Student: What is the target, and where does the binder sit on it?

Tutor: It is a YmaF family protein from Bacillota. The site is a patch of strands and adjoining loops, where hydrophobic side chains lie among charged ones.

Student: The target sequence is: MSNENRCNRERNHNHEFIGSTKLAERGEERHNHRFAGVSSLAIPCGRSHYHVLETTTDSLDHIHKICVKTGLAVYLENGEHVHFVEASTSCSDGHSHCFEVATLISSPLV

The starting minibinder, of 64 residues, is: DLKELFRRNGRILRFYLKDVSDKEAERIFEEASRFLRRIFSDYKNLRFSLEKDKNGNPYIKLEL

The two are predicted to dock like this:
């Protein structure tokens, strides 16, 4: 079966994430943003789970908010798992940015 | 991290999709492959496929 942790419940773990958005705007206004954070605890979905990623990007005279659901758990051969995301930031300063990120592996809270 | 696992496993890396429907597996595959193509963009022969093992469990296969 899977590796045992001190707590066996999915809700007792989260994932760190770090990424960059894709470019948006035109000409000299063309730019992207960086972001990082820690996900919510696991949210059950069928027999799998997802997380919510919630953070703000760095500032370039404006910021964007990120609040998105991850994809379901994807397992590596060593039993660790990650989540993939393809989404867009909030609209700020008249635009938004697409981004793609994978979480880091999970870490139990204890 | 993912690149470390790739180096350890040689030219093939597998990502297992446990307890998901075929439709969910396809959605995850599309999202994962787009991200992984960007991360491994310096690998010119990179291939992705969604396959099933002998027990019917889906996995994403990444090959150099």
């Amino acid at each position: 079966m899977s590796n045992e942790n001190r707590c066996n419940r999915e809700r007792n773990h989260n994932h760190e994430f770090i990424g960059s958005t894709k470019l948006a705007e035109r000409g000299e206004e063309r730019h992207n943003h960086r972001f990082a954070g820690v996900s919510s605890l696991a949210i059950p979905c069928g027999r799998s789970h997802y997380h919510v990623l919630e953070t703000t990007t760095d500032s370039l005279d404006h910021i964007h908010k990120i609040c998105v659901k991850t994809g379901l758990a994807v397992y590596l051969e060593n039993g660790e798992h990650v989540h993939f995301v393809e989404a867009s930031t909030s609209c700020s300063d008249g635009h938004s940015h697409c981004f793609e990120v994978a979480t880091l592996i999970s870490s139990p809270l204890v | 991290d993912l690149k470390e696992l790739f180096r350890r496993n040689g030219r093939i890396l597998r990502f297992y999709l446990k307890d998901v429907s075929d439709k969910e597996a396809e959605r995850i595959f599309e999202e994962a492959s787009r991200f992984l193509r960007r991360i491994f963009s310096d690998y010119k022969n990179l291939r992705f496929s969604l396959e099933k093992d002998k027990n019917g469990n889906p996995y994403i296969k990444l090959e150099l």

How do they meet?

Tutor: The binder's first strand pairs with the backbone of target Tyr75, while its second helix lies across target Leu72, Phe84, Glu86 and Glu100. These structures, and every verdict on binding, are computed rather than measured.

Student: Following Ala32Asn, how does binding compare with the starting design?

Tutor: It is predicted to be far worse. Binder Ala32, in the second helix, rests against target Phe84, and a larger, polar amide probably suits that ring poorly. The variant cannot be placed reliably, so the start remains the incumbent, the best design so far and the basis for the next variant.

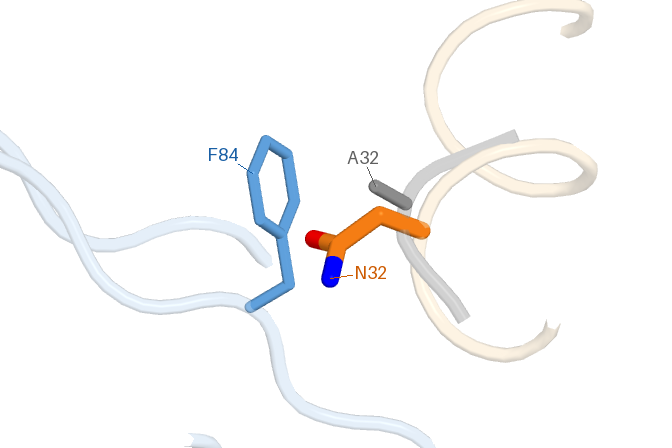
Ala32Asn overlaid on the earlier pose beside target Phe84, with the old side chain gray, the new one orange and the target blue. In every panel, a dashed line is a polar contact in that particular model; the text goes by what most predictions agree on, which may be fewer bonds.

Student: Is the variant with Ala32Val and Arg34Met the better binder?

Tutor: No, it is predicted to be much worse, and its placement is uncertain. Valine may crowd target Phe84, and methionine cannot keep binder Arg34's salt bridge to target Glu86. Either could be responsible.

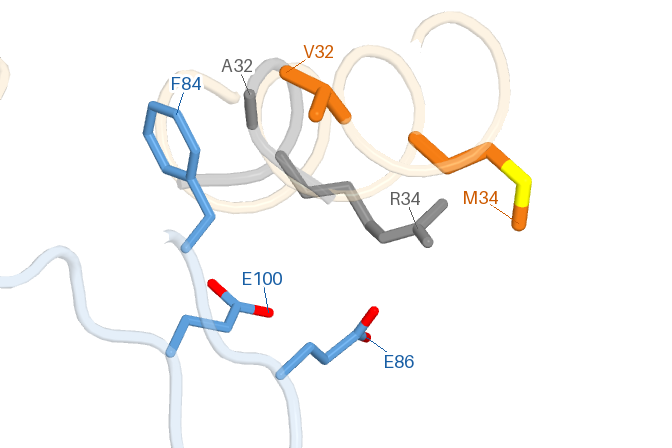
Ala32Val and Arg34Met with target Phe84, Glu86 and Glu100.

Student: Is binding impaired by Asp19Trp with Phe35Trp?

Tutor: Yes, predicted binding is impaired, and no dependable pose emerges. Binder loop residue Asp19 gives up its salt bridge to target Arg47, while tryptophan may be too bulky where binder Phe35 meets target Phe84, Glu100, Val101 and Ala102.

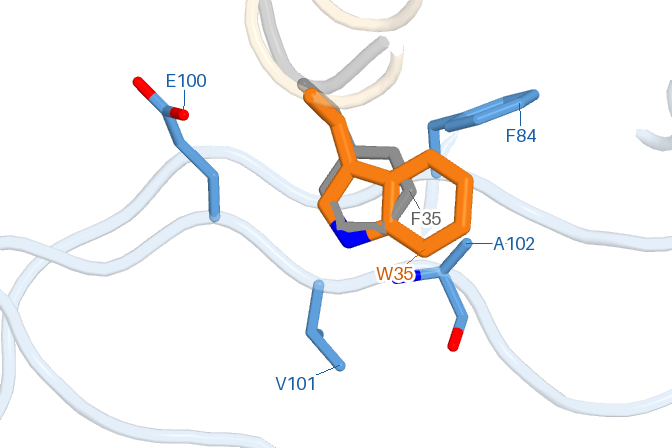
Phe35Trp with target Phe84, Glu100, Val101 and Ala102.

Student: Would Tyr16Leu with Phe35Val count as affinity maturation?

Tutor: Yes, predicted affinity rises, and this becomes the incumbent. Binder Leu16 keeps the backbone hydrogen bond to target Tyr75. Val35 still touches target Phe84, Glu100 and Val101, though not Ala102, and binder Phe15 now reaches Phe84 too. A smaller side chain may let the helix settle differently, but neither substitution is tested alone.

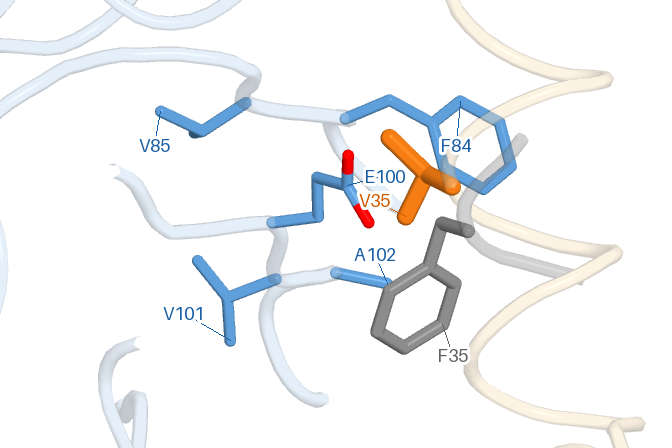
Phe35Val with target Phe84, Glu100, Val101 and Ala102.

Student: Is the variant with Leu17Thr and Val35Trp a weaker or stronger partner?

Tutor: Much weaker, by prediction. Binder Thr17 still meets target Val74 but brings a hydroxyl to a hydrophobic contact. Trp35 trades target Glu100 for Ala102, and binder Leu36 loses target Phe84. Polarity, bulk or both may be the cause.

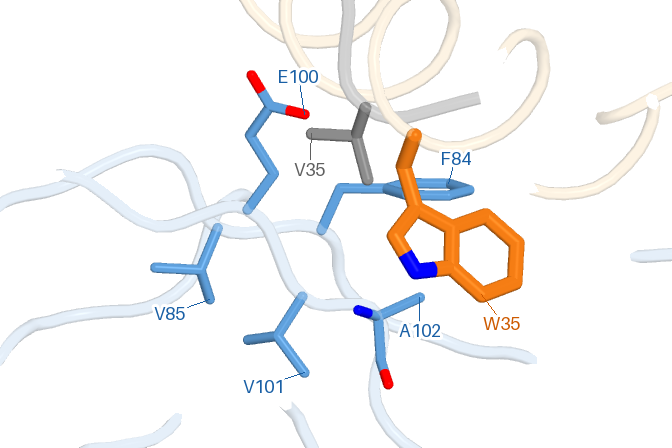
Val35Trp with target Phe84, Glu100, Val101 and Ala102.

Student: Would you expect Ile28Glu to destabilise the complex?

Tutor: No, the complex is predicted to be stabilised, and Glu28 is carried forward. Ile28, in the second helix, simply leans on target Leu72. Glutamate keeps that contact, adds target Gly71 and hydrogen bonds to the Leu72 backbone, which plausibly anchors the helix to this loop.

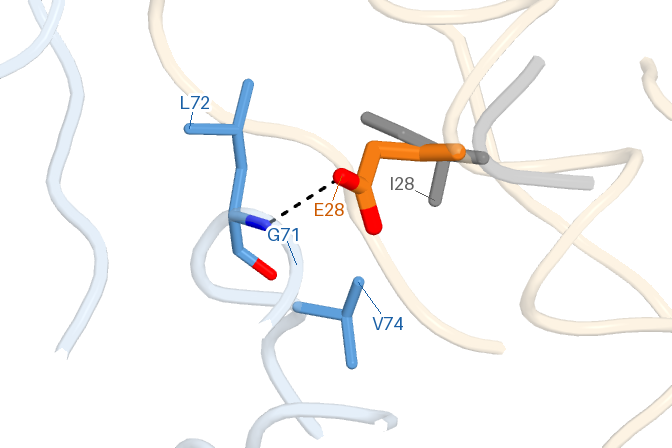
Ile28Glu with target Gly71, Leu72 and Val74.

Student: After Arg14Leu, how does binding compare with the incumbent?

Tutor: It is computed to be worse. Arg14, on the binder's first strand, forms a salt bridge with target Glu77, whereas leucine only grazes target Tyr75, Leu76 and Glu77. The charge pair seems to be lost with little in return.

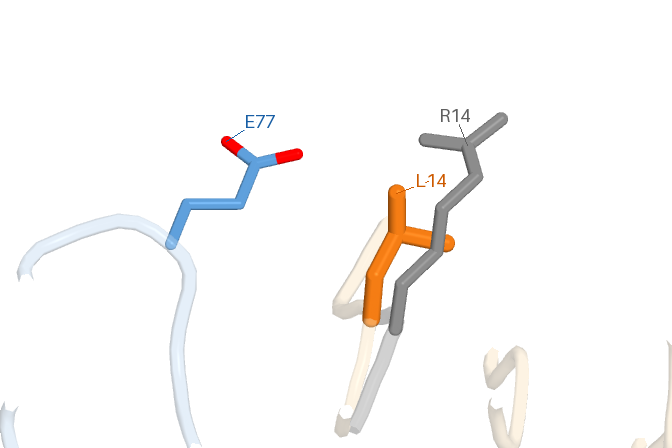
Arg14Leu with target Glu77.

Student: Is the Glu24Leu variant predicted to be the better binder?

Tutor: No, it is predicted to be far worse. Glu24, in the second helix, lies against target Leu72, and the variant has no trustworthy pose. Leucine looks a reasonable neighbour for Leu72, so the contacts do not explain this.

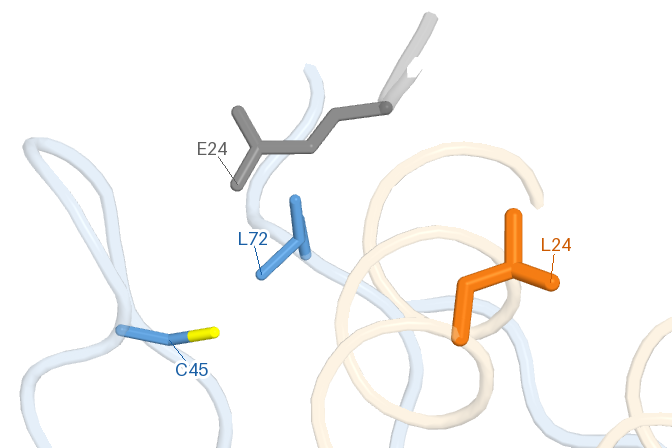
Glu24Leu overlaid on the earlier pose, with target Cys45 and Leu72.

Student: Does Lys61Leu impair binding?

Tutor: No, predicted binding is preserved, and the incumbent stays. Neither side chain at this spot on the binder's third strand makes lasting contact with the target.

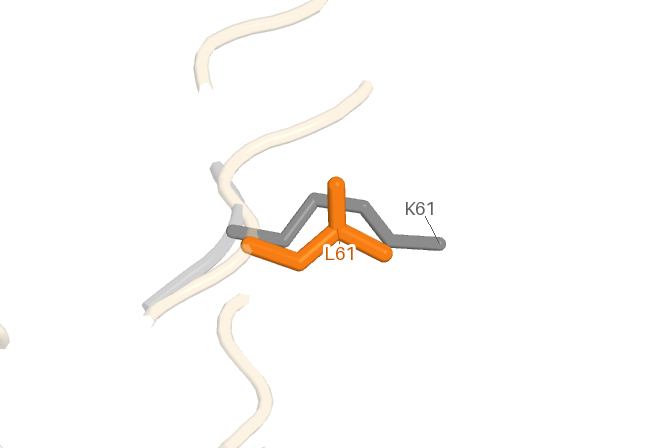
Lys61Leu, with no target residue near enough to draw.

Student: Would Asp19Glu with Glu28Lys mature affinity?

Tutor: No, the pair sharply erodes predicted affinity and leaves the pose unresolved. Lysine cannot accept a hydrogen bond from the target Leu72 backbone, as Glu28 presumably does. Lengthening binder Asp19 beside target Arg47 may also contribute.

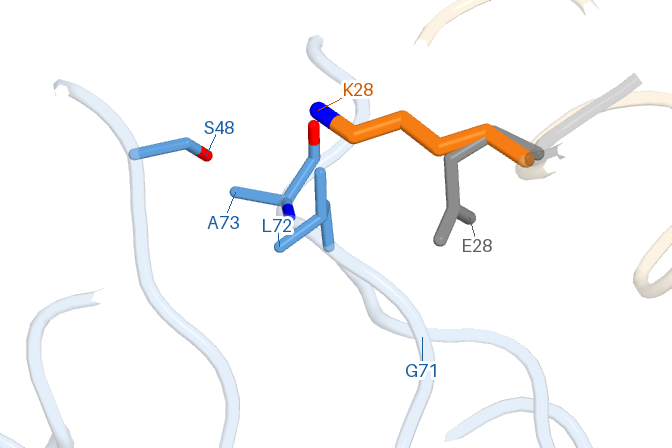
Glu28Lys overlaid on the earlier pose, with target Ser48, Gly71, Leu72 and Ala73.

Student: Do Leu17Val and Val35Tyr make a weaker or stronger partner?

Tutor: A far weaker one, the prediction suggests, with no reliable placement. The shorter Val17 may struggle to reach target Val74, and Tyr35 may crowd target Phe84 and Val101. Their effects cannot be separated.

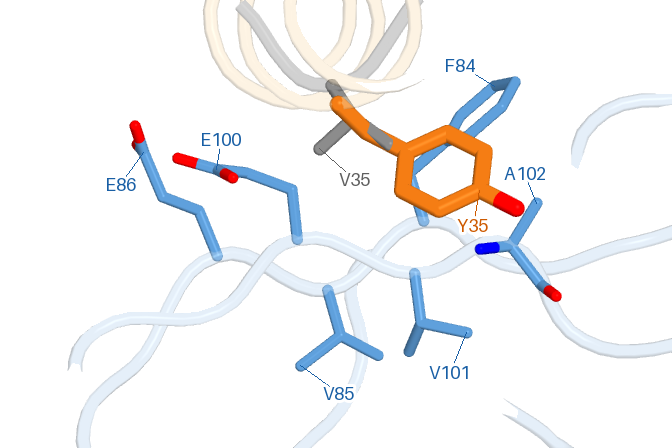
Val35Tyr overlaid on the earlier pose, with target Phe84, Glu100 and Val101.

Student: Should Glu31Met destabilise the complex?

Tutor: No, the modelled complex is more stable, and Met31 joins the incumbent. Glu31, in the second helix, hydrogen bonds to the backbone of target Glu86 but puts two acidic residues together. Methionine gives up that bond and lies along target Phe84, Val85 and Glu86, probably adding hydrophobic contact while relieving repulsion.

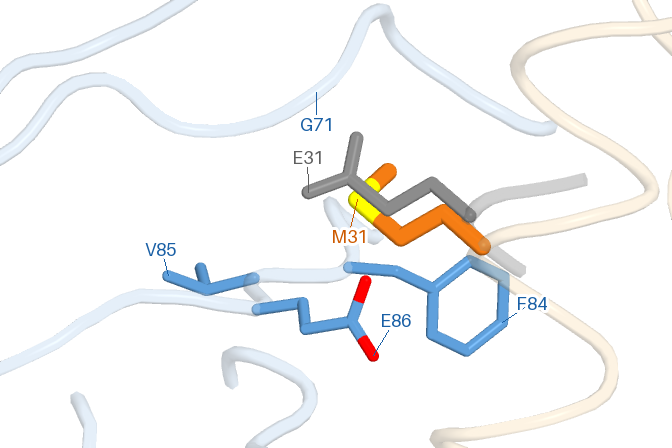
Glu31Met with target Gly71, Phe84, Val85 and Glu86.

Student: How does the binder compare following Leu36Phe?

Tutor: It is predicted to bind worse. Both side chains meet target Phe84, but binder Met31 shifts from target Glu86 toward Gly71, and other contacts appear. The larger ring may nudge the second helix into a poorer fit.

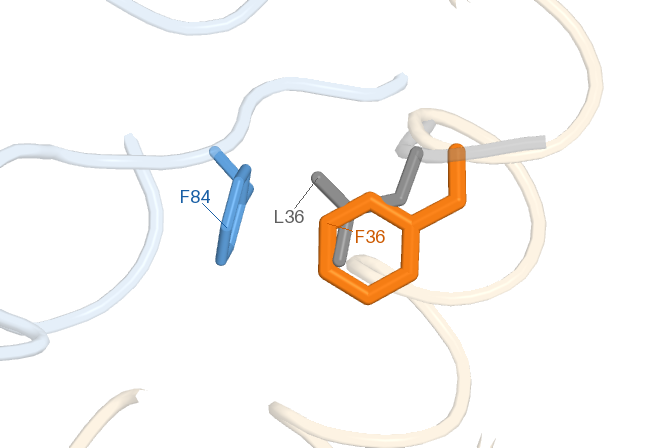
Leu36Phe with target Phe84.

Student: Do Phe15Met and Leu36Trp give the better binder?

Tutor: No, a far worse one is predicted. Binder Met15 retains target Val74, Leu76 and Phe84, and Trp36 retains Phe84, so the contacts offer no explanation. Excess bulk at 36 would agree with Leu36Phe, though losing the ring at 15 could matter too.

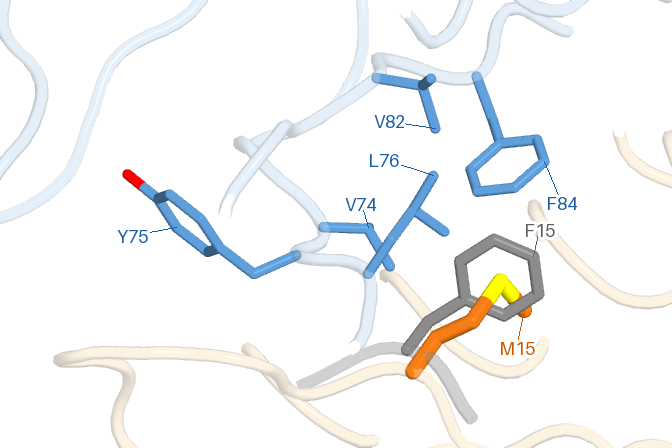
Phe15Met with target Val74, Leu76 and Phe84.

Student: Is binding impaired by Asp19Gly?

Tutor: No, it is computed to be about the same, so the incumbent keeps Asp19. Aspartate rests against target Arg47, while glycine merely brushes Arg47 and Ser48, and binder Val20 gains target Leu72. The Arg47 contact seems dispensable.

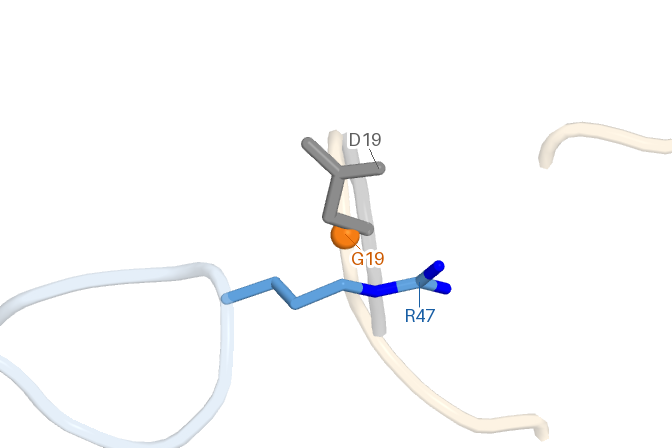
Asp19Gly with target Arg47.

Student: Is Lys18Arg with Ala32Asn an affinity-maturing change?

Tutor: No, predicted affinity falls. Arg18, in the binder's loop, keeps contact with target Tyr75, and Asn32 still touches target Phe84. Asparagine is the likelier cause, given its earlier effect alone, but arginine's share is unknown.

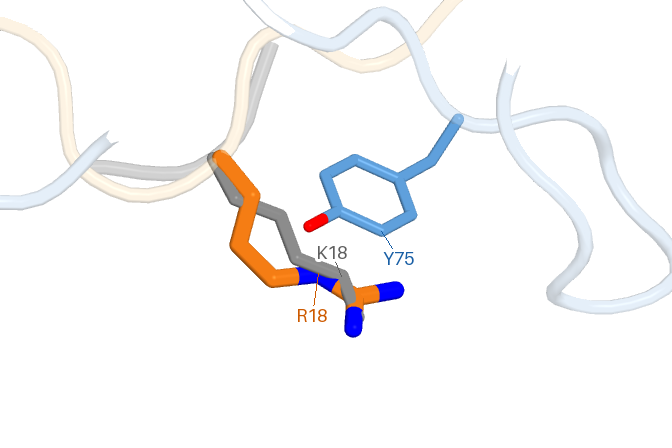
Lys18Arg with target Tyr75.

Student: Is the variant with Leu2Phe and Leu16Phe weaker or stronger?

Tutor: Stronger, by prediction, and it becomes the incumbent. In the first helix, Leu2 hardly reaches the target, whereas Phe2 meets target Val82, Phe84 and Ala102. Binder Phe16 keeps its backbone bond and now lies against target Tyr75, Leu76 and Glu77. Binder Leu5 and Phe6 also gain target Ile105 and Leu76, respectively. Broader hydrophobic coverage probably helps, though the credit belongs to the pair.

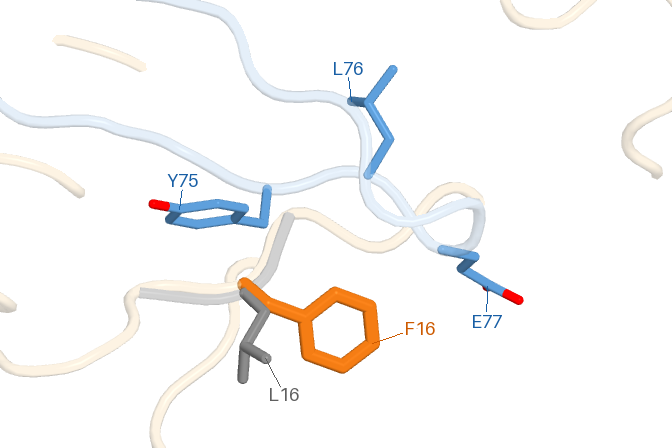
Leu16Phe with target Tyr75, Leu76 and Glu77.

Student: Would you expect Ile39Gln to destabilise the complex?

Tutor: Yes, a large destabilisation is predicted. Either residue, in the second helix, only skims target Ala102, yet binder Leu5, Phe6 and Phe15 lose target Ile105, Leu76 and Phe84, respectively, and binder Arg38 approaches the like-charged target Lys22. Isoleucine may support the binding face indirectly.

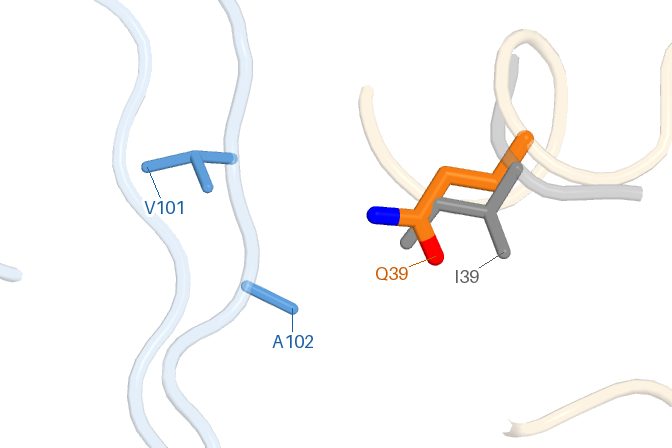
Ile39Gln with target Val101 and Ala102.

Student: Which design is best overall?

Tutor: The one carrying Leu2Phe, Tyr16Phe (by way of leucine), Ile28Glu, Glu31Met and Phe35Val. It is predicted to bind far better than the start, with a confidently modelled interface. Its sequence is: DFKELFRRNGRILRFFLKDVSDKEAEREFEMASRVLRRIFSDYKNLRFSLEKDKNGNPYIKLEL

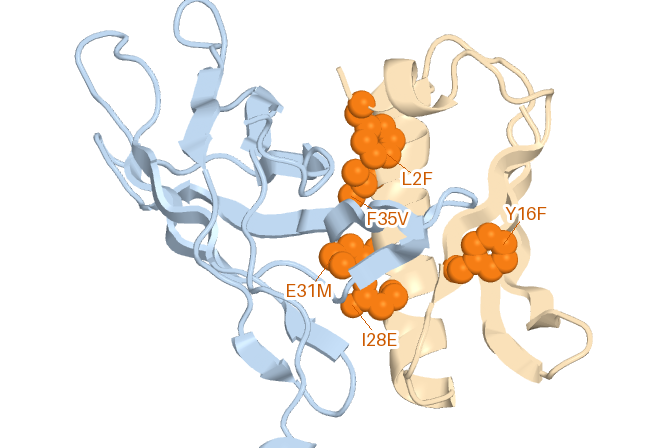
The final complex, with the target pale blue, the binder pale orange and side chains that differ from the start as orange spheres.

Student: So what does this target want from a binder?

Tutor: The predictions favor a strand paired with target Tyr75 and hydrophobic cover over target Val74, Leu76 and Phe84. On the binder, that means aromatic rings at 2, 15 and 16, leucine at 17 and 36, methionine at 31, and compact residues at 32 and 35, although the evidence for 2, 15, 16, 17 and 35 comes only from paired substitutions. Around that patch, they favor binder Glu28 for the target Leu72 backbone, binder Arg14 for target Glu77, and keeping binder Glu24 and Ile39. Binder position 19 tolerates glycine, and 61 leucine. They argue against bulky rings at 35 and 36, polar amides at 32 and 39, and an acid at 31 beside target Glu86.